The target was ketohydroxyglutarate aldolase from Actinomycetes, possibly a single domain of it: MDQNIMVTVEDAHQERIKAVADQLRAAGMRVRQVLPTIGVITGTVPESHRDAIDNVGGVARVEEQEAPRVPPPDAEIQ

The starting binder was a 90-residue minibinder: GEELRVVFFRFRVRDIDSFMKLFAEALRKAATKEPPTFRAEKLNTTIMVVPRGDYLDFYVYSRGLSAEESLEVLDEVMKEVVDKIKKLLQ

Modelled complex:
């Protein structure tokens, strides 16, 4: 089963975020976005390869994009 | 009509108090509301930033954008903020 993930890249590796994305692809991730300013790479990965993603150099955090729901503050809804 | 979409993003900051001060100053917000709020008028997107411990939680409210497009807007807004912070630090 493929999981949608968001990978946060360590500050020291952000100038080389494309290289990190290439390493993630080699580890089994289908990369959809590379967002250099916030340091994020998104995409999908088979469950069988999820552990390999954690071992890629430059990866600080891996999260599923089904993040916990938090009610937005009232003042921000238009 | 267009659906309102909320995308959540969290990242860790080593010195959240210092970052939030620079962040707020870079935006020149009237400091009357908490949490800090940004509006990306070009794409009808509102970004709210909530500091929680050593994390910054971003809530990106948009209409007519996919989750991926909403993250792209966040990335563009953060580039503008970073550029302004650099100018403030000279």
């Amino acid at each position: 089963m493929d999981q949608n993930i968001m990978v946060t890249v360590e500050d020291a590796h952000q100038e080389r975020i494309k290289a990190v994305a290439d390493q993630l692809r080699a580890a089994g991730m289908r990369v959809r976005q590379v967002l250099p300013t916030i340091g994020v790479i998104t995409g999908t990965v088979p469950e069988s390869h999820r552990d390999a993603i954690d071992n890629v150099g430059g990866v600080a955090r891996v999260e599923e994009q089904e993040a916990p729901r938090v009610p937005p503050p009232d003042a921000e809804i238009q | 009509g267009e659906e309102l979409r909320v995308v959540f993003f969290r990242f860790r900051v080593r010195d959240i108090d210092s970052f939030m001060k620079l962040f707020a100053e870079a935006l020149r917000k009237a400091a009357t509301k908490e949490p800090p709020t940004f509006r990306a008028e070009k794409l009808n997107t509102t970004i709210m930033v909530v500091p929680r411990g050593d994390y910054l939680d971003f809530y990106v409210y948009s209409r007519g954008l996919s989750a991926e497009e909403s993250l792209e807007v966040l990335d563009e807004v953060m580039k503008e903020v970073v550029d302004k912070i650099k100018k403030l630090l000279q």

The site centred on a hydrophobic patch formed by target M6, L35, I38 and V40. The binder's first strand covered part of it, while its second helix ran from target R32 and Q33 to the loop carrying T37 and I38. Binder strand 4 met a proline-rich stretch of the target at P72. All structures and binding outcomes described here were computed, and none was measured.

## Design 1: Position 9

F9→L was read as a probable gain in predicted affinity. On binder strand 1, phenylalanine had touched target M6, I38 and V40, whereas leucine kept only M6 and V40. The pose shifted, suggesting that a smaller hydrophobic side chain let the binder settle more favorably. The mutation was carried forward.

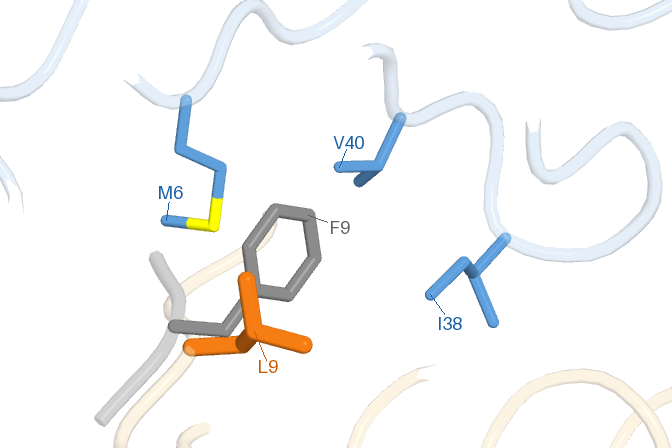
F9→L beside target M6, I38 and V40, with the old side chain gray, the new one orange and target residues blue. Throughout, dashed lines are the polar contacts of just the one model drawn; the text counts only contacts that most of the models share.

## Design 2: Position 17

When D17→N was modeled, the stability of the complex was essentially unaffected. Neither side chain made lasting contact from this binder loop, so removing the charge presumably mattered little. The mutation was set aside.

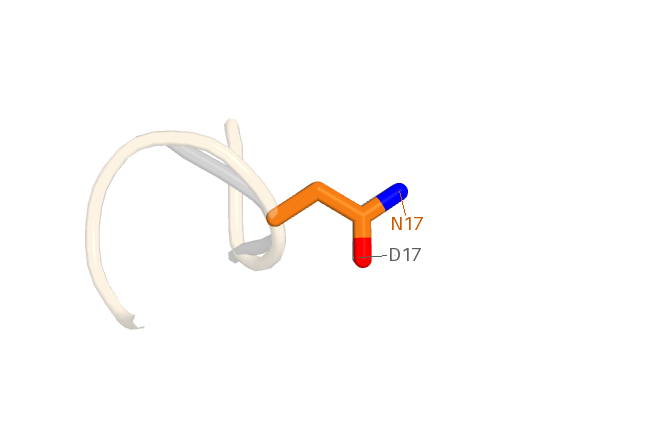
D17→N, with the old binder laid onto the new pose and no target residue near enough to draw.

## Design 3: Strands 3 and 4

M48→E + R52→L + Y61→L yielded a binder predicted to grip about as firmly as the best design so far. Binder position 48 lost its contact with target P73, position 61 lost P72, and position 52 remained unengaged. Those proline contacts seemed dispensable in this pose. None of the mutations was kept.

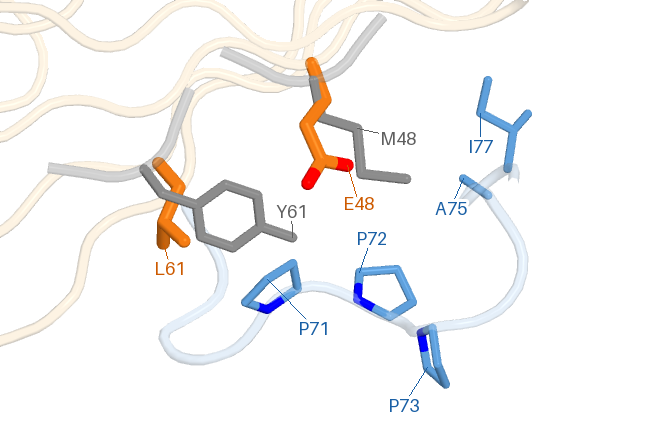
Y61→L and M48→E near target P71, P72, P73, A75 and I77.

## Design 4: Across the sheet

When L9→V + R52→M + Y61→I was introduced into the best design so far, predicted binding improved. Binder V9 retained target M6 but released V40, I61 gave up the tyrosine's contact with P72, and position 52 still had no steady partner. As the pose moved, binder M48 also left target P73.

These lost contacts did not explain the gain, and no single mutation could be credited. All three were carried forward.

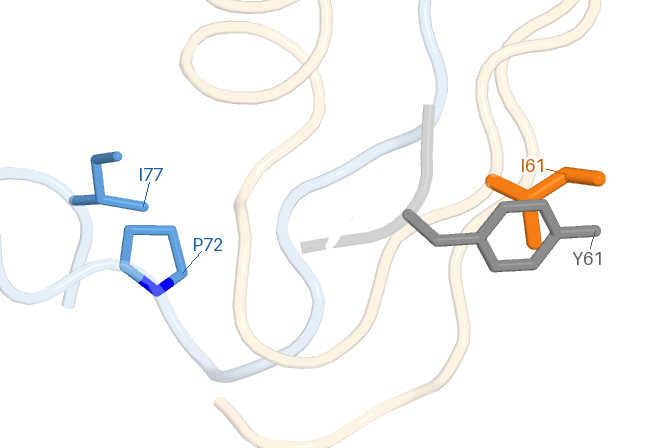
Y61→I near target P72 and I77.

## Design 5: Position 17 in a new background

D17→N probably made no real difference to computed affinity. In a shifted pose, the asparagine lay against target D11 and Q14 and hydrogen-bonded to Q14 and the T37 backbone. Binder S18 gained a backbone hydrogen bond to target D11, while binder D75 lost its packing against I38. New polar bonds must repay the cost of displacing water, which may be why they brought no net benefit. The mutation was not retained.

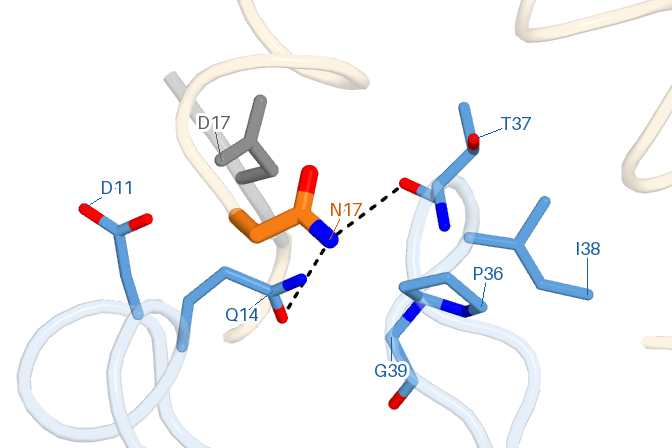
D17→N among target D11, Q14, T37 and I38, with the old binder laid onto the new pose.

## Design 6: Helix 2 and its preceding loop

When G64→D + E68→Q + K79→N was modeled, the complex was destabilized. Binder Q68 preserved the contacts with target R32 and Q33 but, being neutral, lost the salt bridge to R32. Binder N79 still met target T37, position 64 stayed out of contact, and binder F11 left target T8 as the pose shifted. The missing charge pair was a plausible cause, though not an isolated one. The set was dropped.

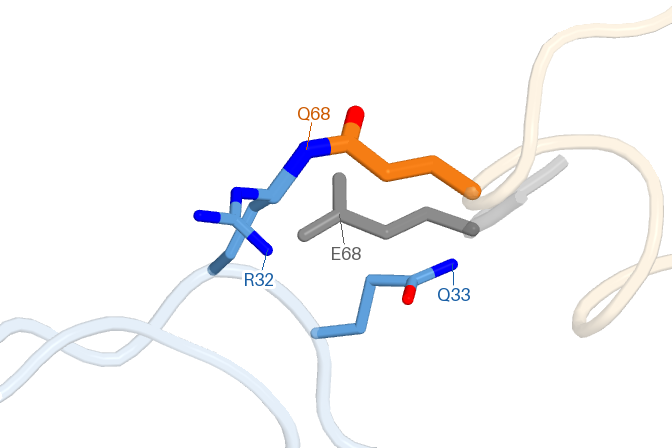
E68→Q beside target R32 and Q33, with the old binder laid onto the new pose.

## Design 7: Position 20

M20→A gave a binder expected to hold the target less firmly than the best design so far. Methionine had reached from helix 1 to target I38, a distance that alanine's methyl group apparently could not span. A new backbone hydrogen bond between binder R10 and target R61 in the altered pose did not compensate, and M20 stayed.

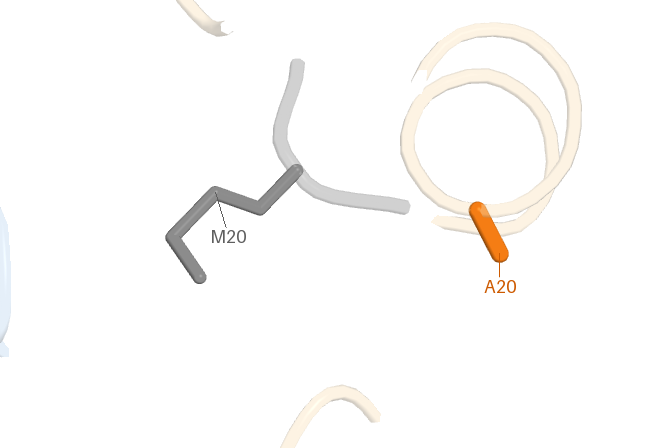
M20→A, with the old binder laid onto the new pose and no target residue near enough to draw.

## Design 8: Position 78

With M78→F introduced, predicted binding declined. From helix 2, the ring touched target T37 as well as the methionine's partner I38, but the binder moved and its E68 no longer packed against target R32. A flexible side chain probably fitted here better than a rigid ring, and M78 was retained.

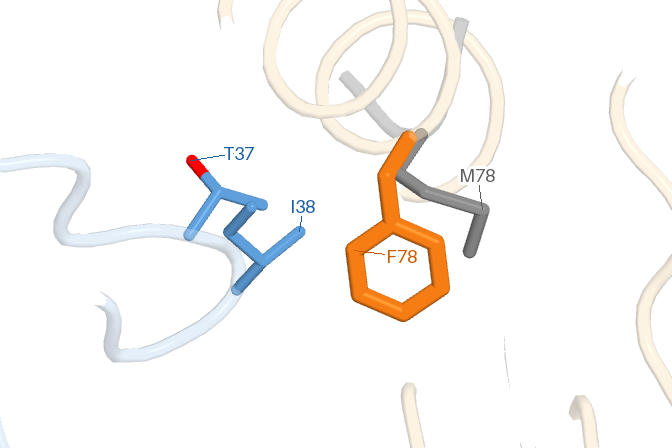
M78→F against target T37 and I38, with the old binder laid onto the new pose.

## Design 9: Position 11

F11→L registered as a likely gain in modeled affinity. The strand 1 phenylalanine had contacted target T8, I38 and V40, while leucine touched only I38. The pose shifted, and binder D75 lost its packing against I38. As at position 9, less bulk may have allowed better seating on the hydrophobic patch. This became the best design so far.

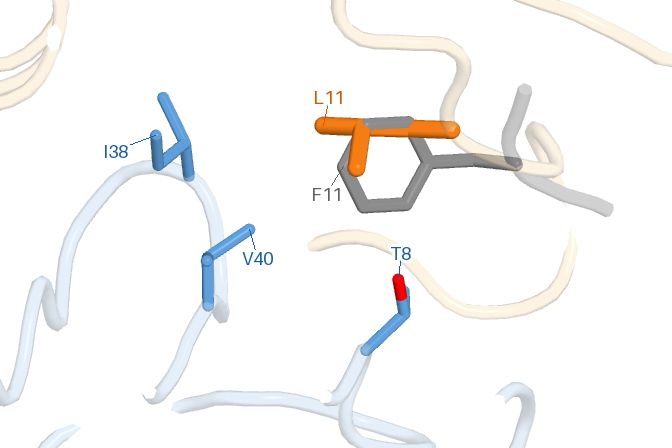
F11→L beside target T8, I38 and V40.

## Design 10: Position 17 alongside L11

Modeling D17→N in this background left the complex about as stable as before. The binder's aspartate had only grazed target H13, and asparagine instead hydrogen-bonded to the target's T37 backbone. That bond brought no evident advantage, so D17 remained.

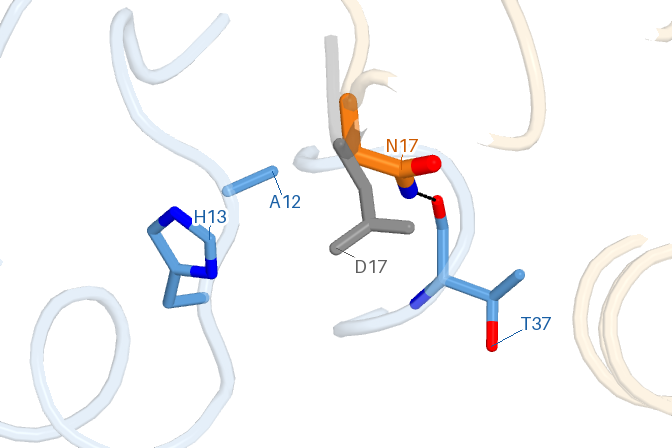
D17→N near target A12, H13 and T37.

## Design 11: The loop after strand 1

R14→D + D15→S + D17→N produced a binder predicted to grip about as firmly as the best design so far. Binder position 14 stayed unengaged, and N17 again reached the backbone of target T37. Binder S15 preserved a hydrogen bond with target D11 that joined the two backbones and so needed no particular side chain. The set was not adopted.

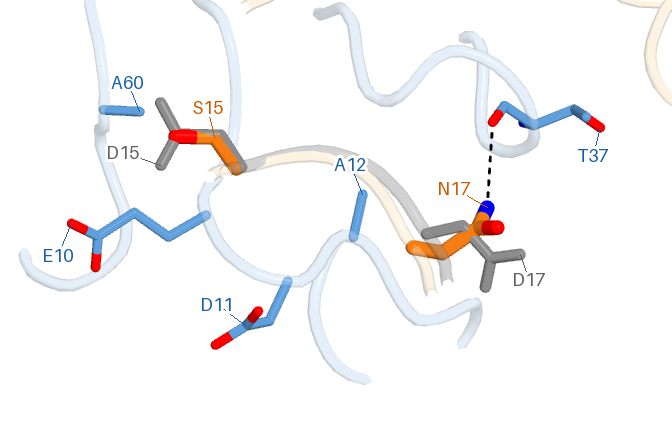
D15→S and D17→N near target E10, D11, A12 and T37, with the old binder laid onto the new pose.

## Design 12: Loop and helix 2

When D15→N + D17→F + L74→W + V82→T was introduced, predicted binding fell steeply. Binder N15 exchanged the backbone bond to target D11 for contacts with T8 and A60, and F17 spread across target V9 to D11, Q14, I38 and G39. On helix 2, W74 reached target L35 as well as I38, while T82 lost a marginal contact with T37.

Binder S18 and D75 gained hydrogen bonds, but L11 came away from target I38. The two large rings may have forced a poorer pose, and the design was discarded.

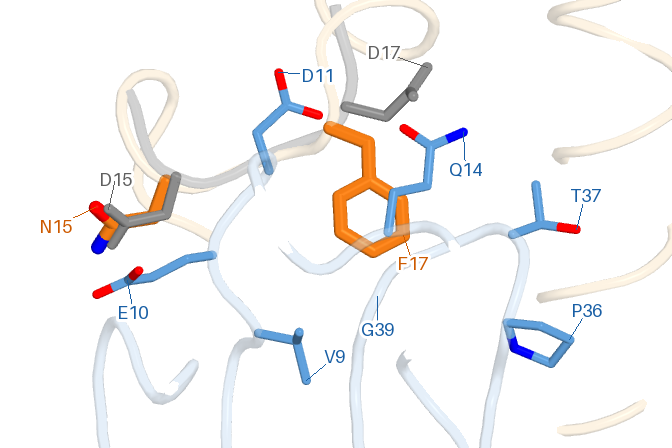
D15→N and D17→F near target V9, E10, D11 and Q14, with the old binder laid onto the new pose.

## Design 13: Four acidic residues

E3→F + D17→F + E68→Q + D75→Q was read as a large loss in predicted affinity. In the binder's loops, F3 lost a glancing contact with target V70, and F17 lay on target D11 and A12. Binder Q75 kept its bonds to the target's T37 and I38 backbone and added one to T37, but Q68 forfeited the R32 salt bridge and K79 slipped off T37.

Both F17 and Q68 had appeared in earlier unfavorable designs, though never alone, so the cause remained uncertain. Nothing was kept.

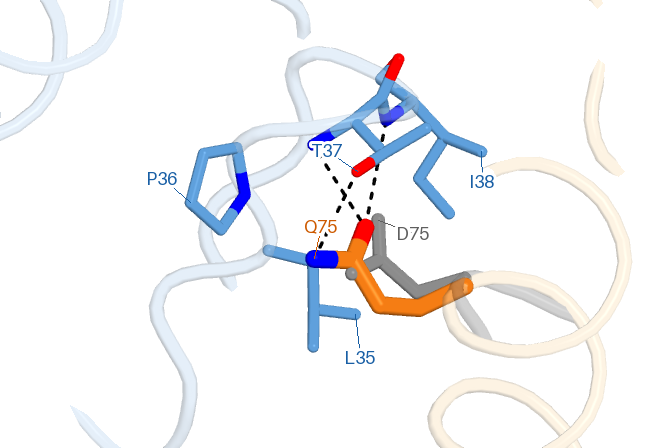
D75→Q beside target L35, P36, T37 and I38, with the old binder laid onto the new pose.

## Design 14: Along helix 2

When E72→D + L74→K + K79→H was modeled, the complex was severely destabilized, and no reliable pose emerged. Previously, binder E72 had brushed target Q33 and L35, L74 had rested on I38, and K79 on T37. A lysine charge beside hydrophobic I38 could have been costly, but the new contacts could not be assessed. The mutations were dropped.

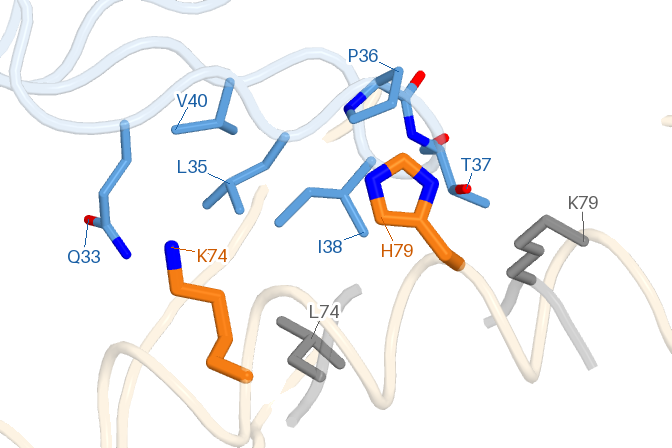
K79→H and L74→K near target L35, T37, I38 and V40, with the variant laid onto the earlier design's pose.

## Design 15: Loop, helix 1 and sheet

D17→N + F19→N + M52→R + Y59→F yielded a binder predicted to grip more firmly than the best design so far. On strand 4, F59 lay along target R69, V70, P71 and P72, where tyrosine had made no lasting contact. Binder N17 met target D11 and hydrogen-bonded to Q14 and the T37 backbone, while N19 and R52 only skimmed target T37 and P72, respectively.

In the new pose, binder F8 engaged target E66, P68 and R69, and D15 lost its backbone bond to target D11. Aromatic rings pack well against proline, so this added surface may have helped, although no mutation could be singled out. All four were carried forward.

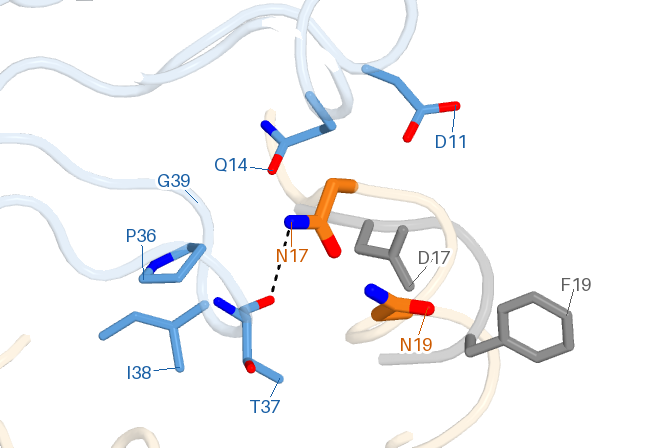
D17→N and F19→N near target D11, Q14 and T37, with the old binder laid onto the new pose.

## Design 16: Loop charges and sheet residues

On introducing D15→S + K33→S + M48→Y + F59→Y, predicted binding declined. The serines removed salt bridges from binder D15 to target R61 and from binder K33 to target E76. Binder position 48 moved from target P71 to P73, and Y59 held V70 and P71 but lost R69 and P72. Either the lost charge pairs or the reduced packing could have been responsible, and the set was rejected.

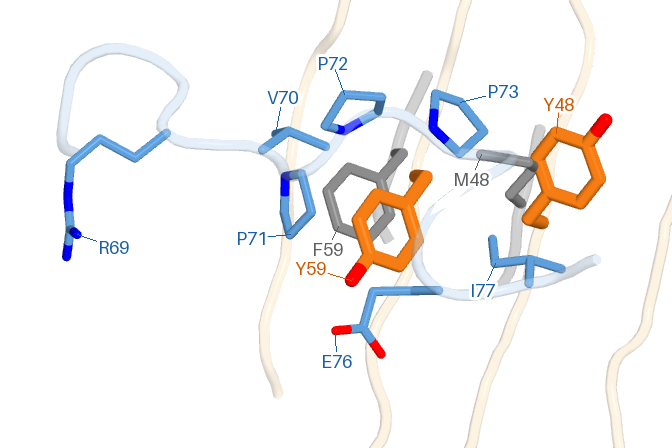
F59→Y and M48→Y beside target R69 to P73, E76 and I77.

## Design 17: Positions 14, 48 and 78

R14→W + M48→L + M78→N pointed to a large loss in computed affinity. Binder W14 removed a positive charge near target R61 but found no partner, L48 traded target P71 for I77, and F8 left target E66 and R69 as the pose moved. Binder N78 still touched target I38, but a polar amide was probably a poor replacement for methionine against that hydrocarbon side chain. Its share of the loss was not isolated, and none of the mutations was kept.

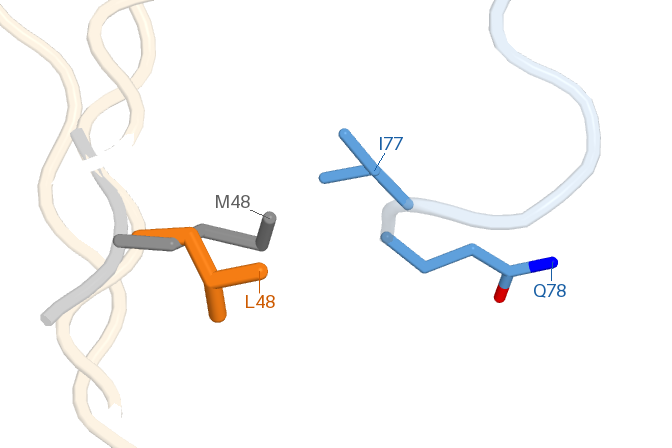
M48→L near target I77 and Q78, with the old binder laid onto the new pose.

## Design 18: Position 20 revisited

When M20→W was modeled, the complex was strongly destabilized. Tryptophan kept the methionine's contacts with target T37 and I38 and added a hydrogen bond to the T37 backbone. However, the binder shifted and its F8 lost target E66 and P68. Together with the alanine result, this suggested that position 20 needed reach without excess bulk. Methionine was retained.

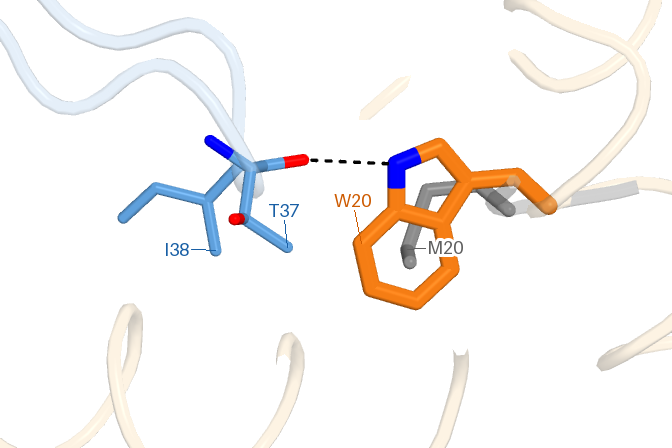
M20→W against target T37 and I38, with the old binder laid onto the new pose.

## What the predictions favored

Design 15 was the best overall, with predicted binding far better than that of the start: GEELRVVFVRLRVRDINSNMKLFAEALRKAATKEPPTFRAEKLNTTIMVVPRGDYLDFFVISRGLSAEESLEVLDEVMKEVVDKIKKLLQ

It differed from the starting binder by F9→V + F11→L + D17→N + F19→N + Y59→F + Y61→I, position 52 having returned to arginine. Its interface was modeled with confidence.

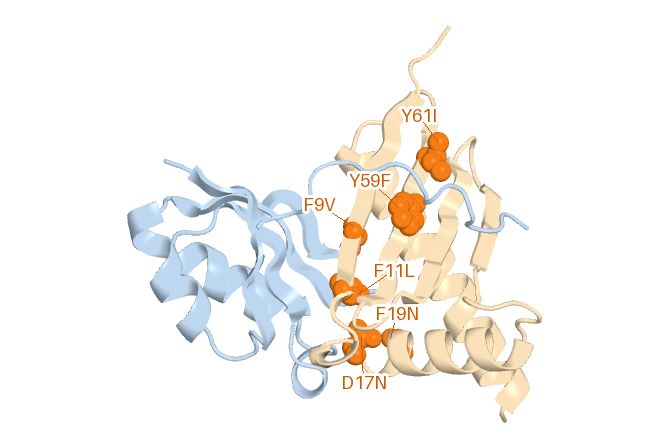
The whole final complex, with the target pale blue, the binder pale orange and side chains that differ from the start as orange spheres.

At the target's hydrophobic patch, the predictions favored moderately sized nonpolar side chains. Single mutations gave the clearest evidence: leucine outperformed phenylalanine at binder positions 9 and 11, and methionine was the best residue tried at 20 and 78, both against target I38. Valine also served at 9. Along the target's proline-rich stretch, the favored design used the aromatic rings of F8 and F59, supported by M48 and I61.

Around these surfaces, the favored arrangement paired binder E68, D15, K33 and R12 with the opposite charges of target R32, R61, E76 and E63, respectively. Binder D75 hydrogen-bonded to the target backbone at T37 and I38. Binder N17 added further bonds but gave no gain alone.

The predictions argued against large rings at binder positions 20 and 78 and against alanine at 20. Less directly, through combined mutations, they disfavored phenylalanine at 17, bulk or charge at 74, a polar residue at 78 and the removal of salt bridges. Extra contacts at one position were often of no benefit when the rest of the binder had to move to make them.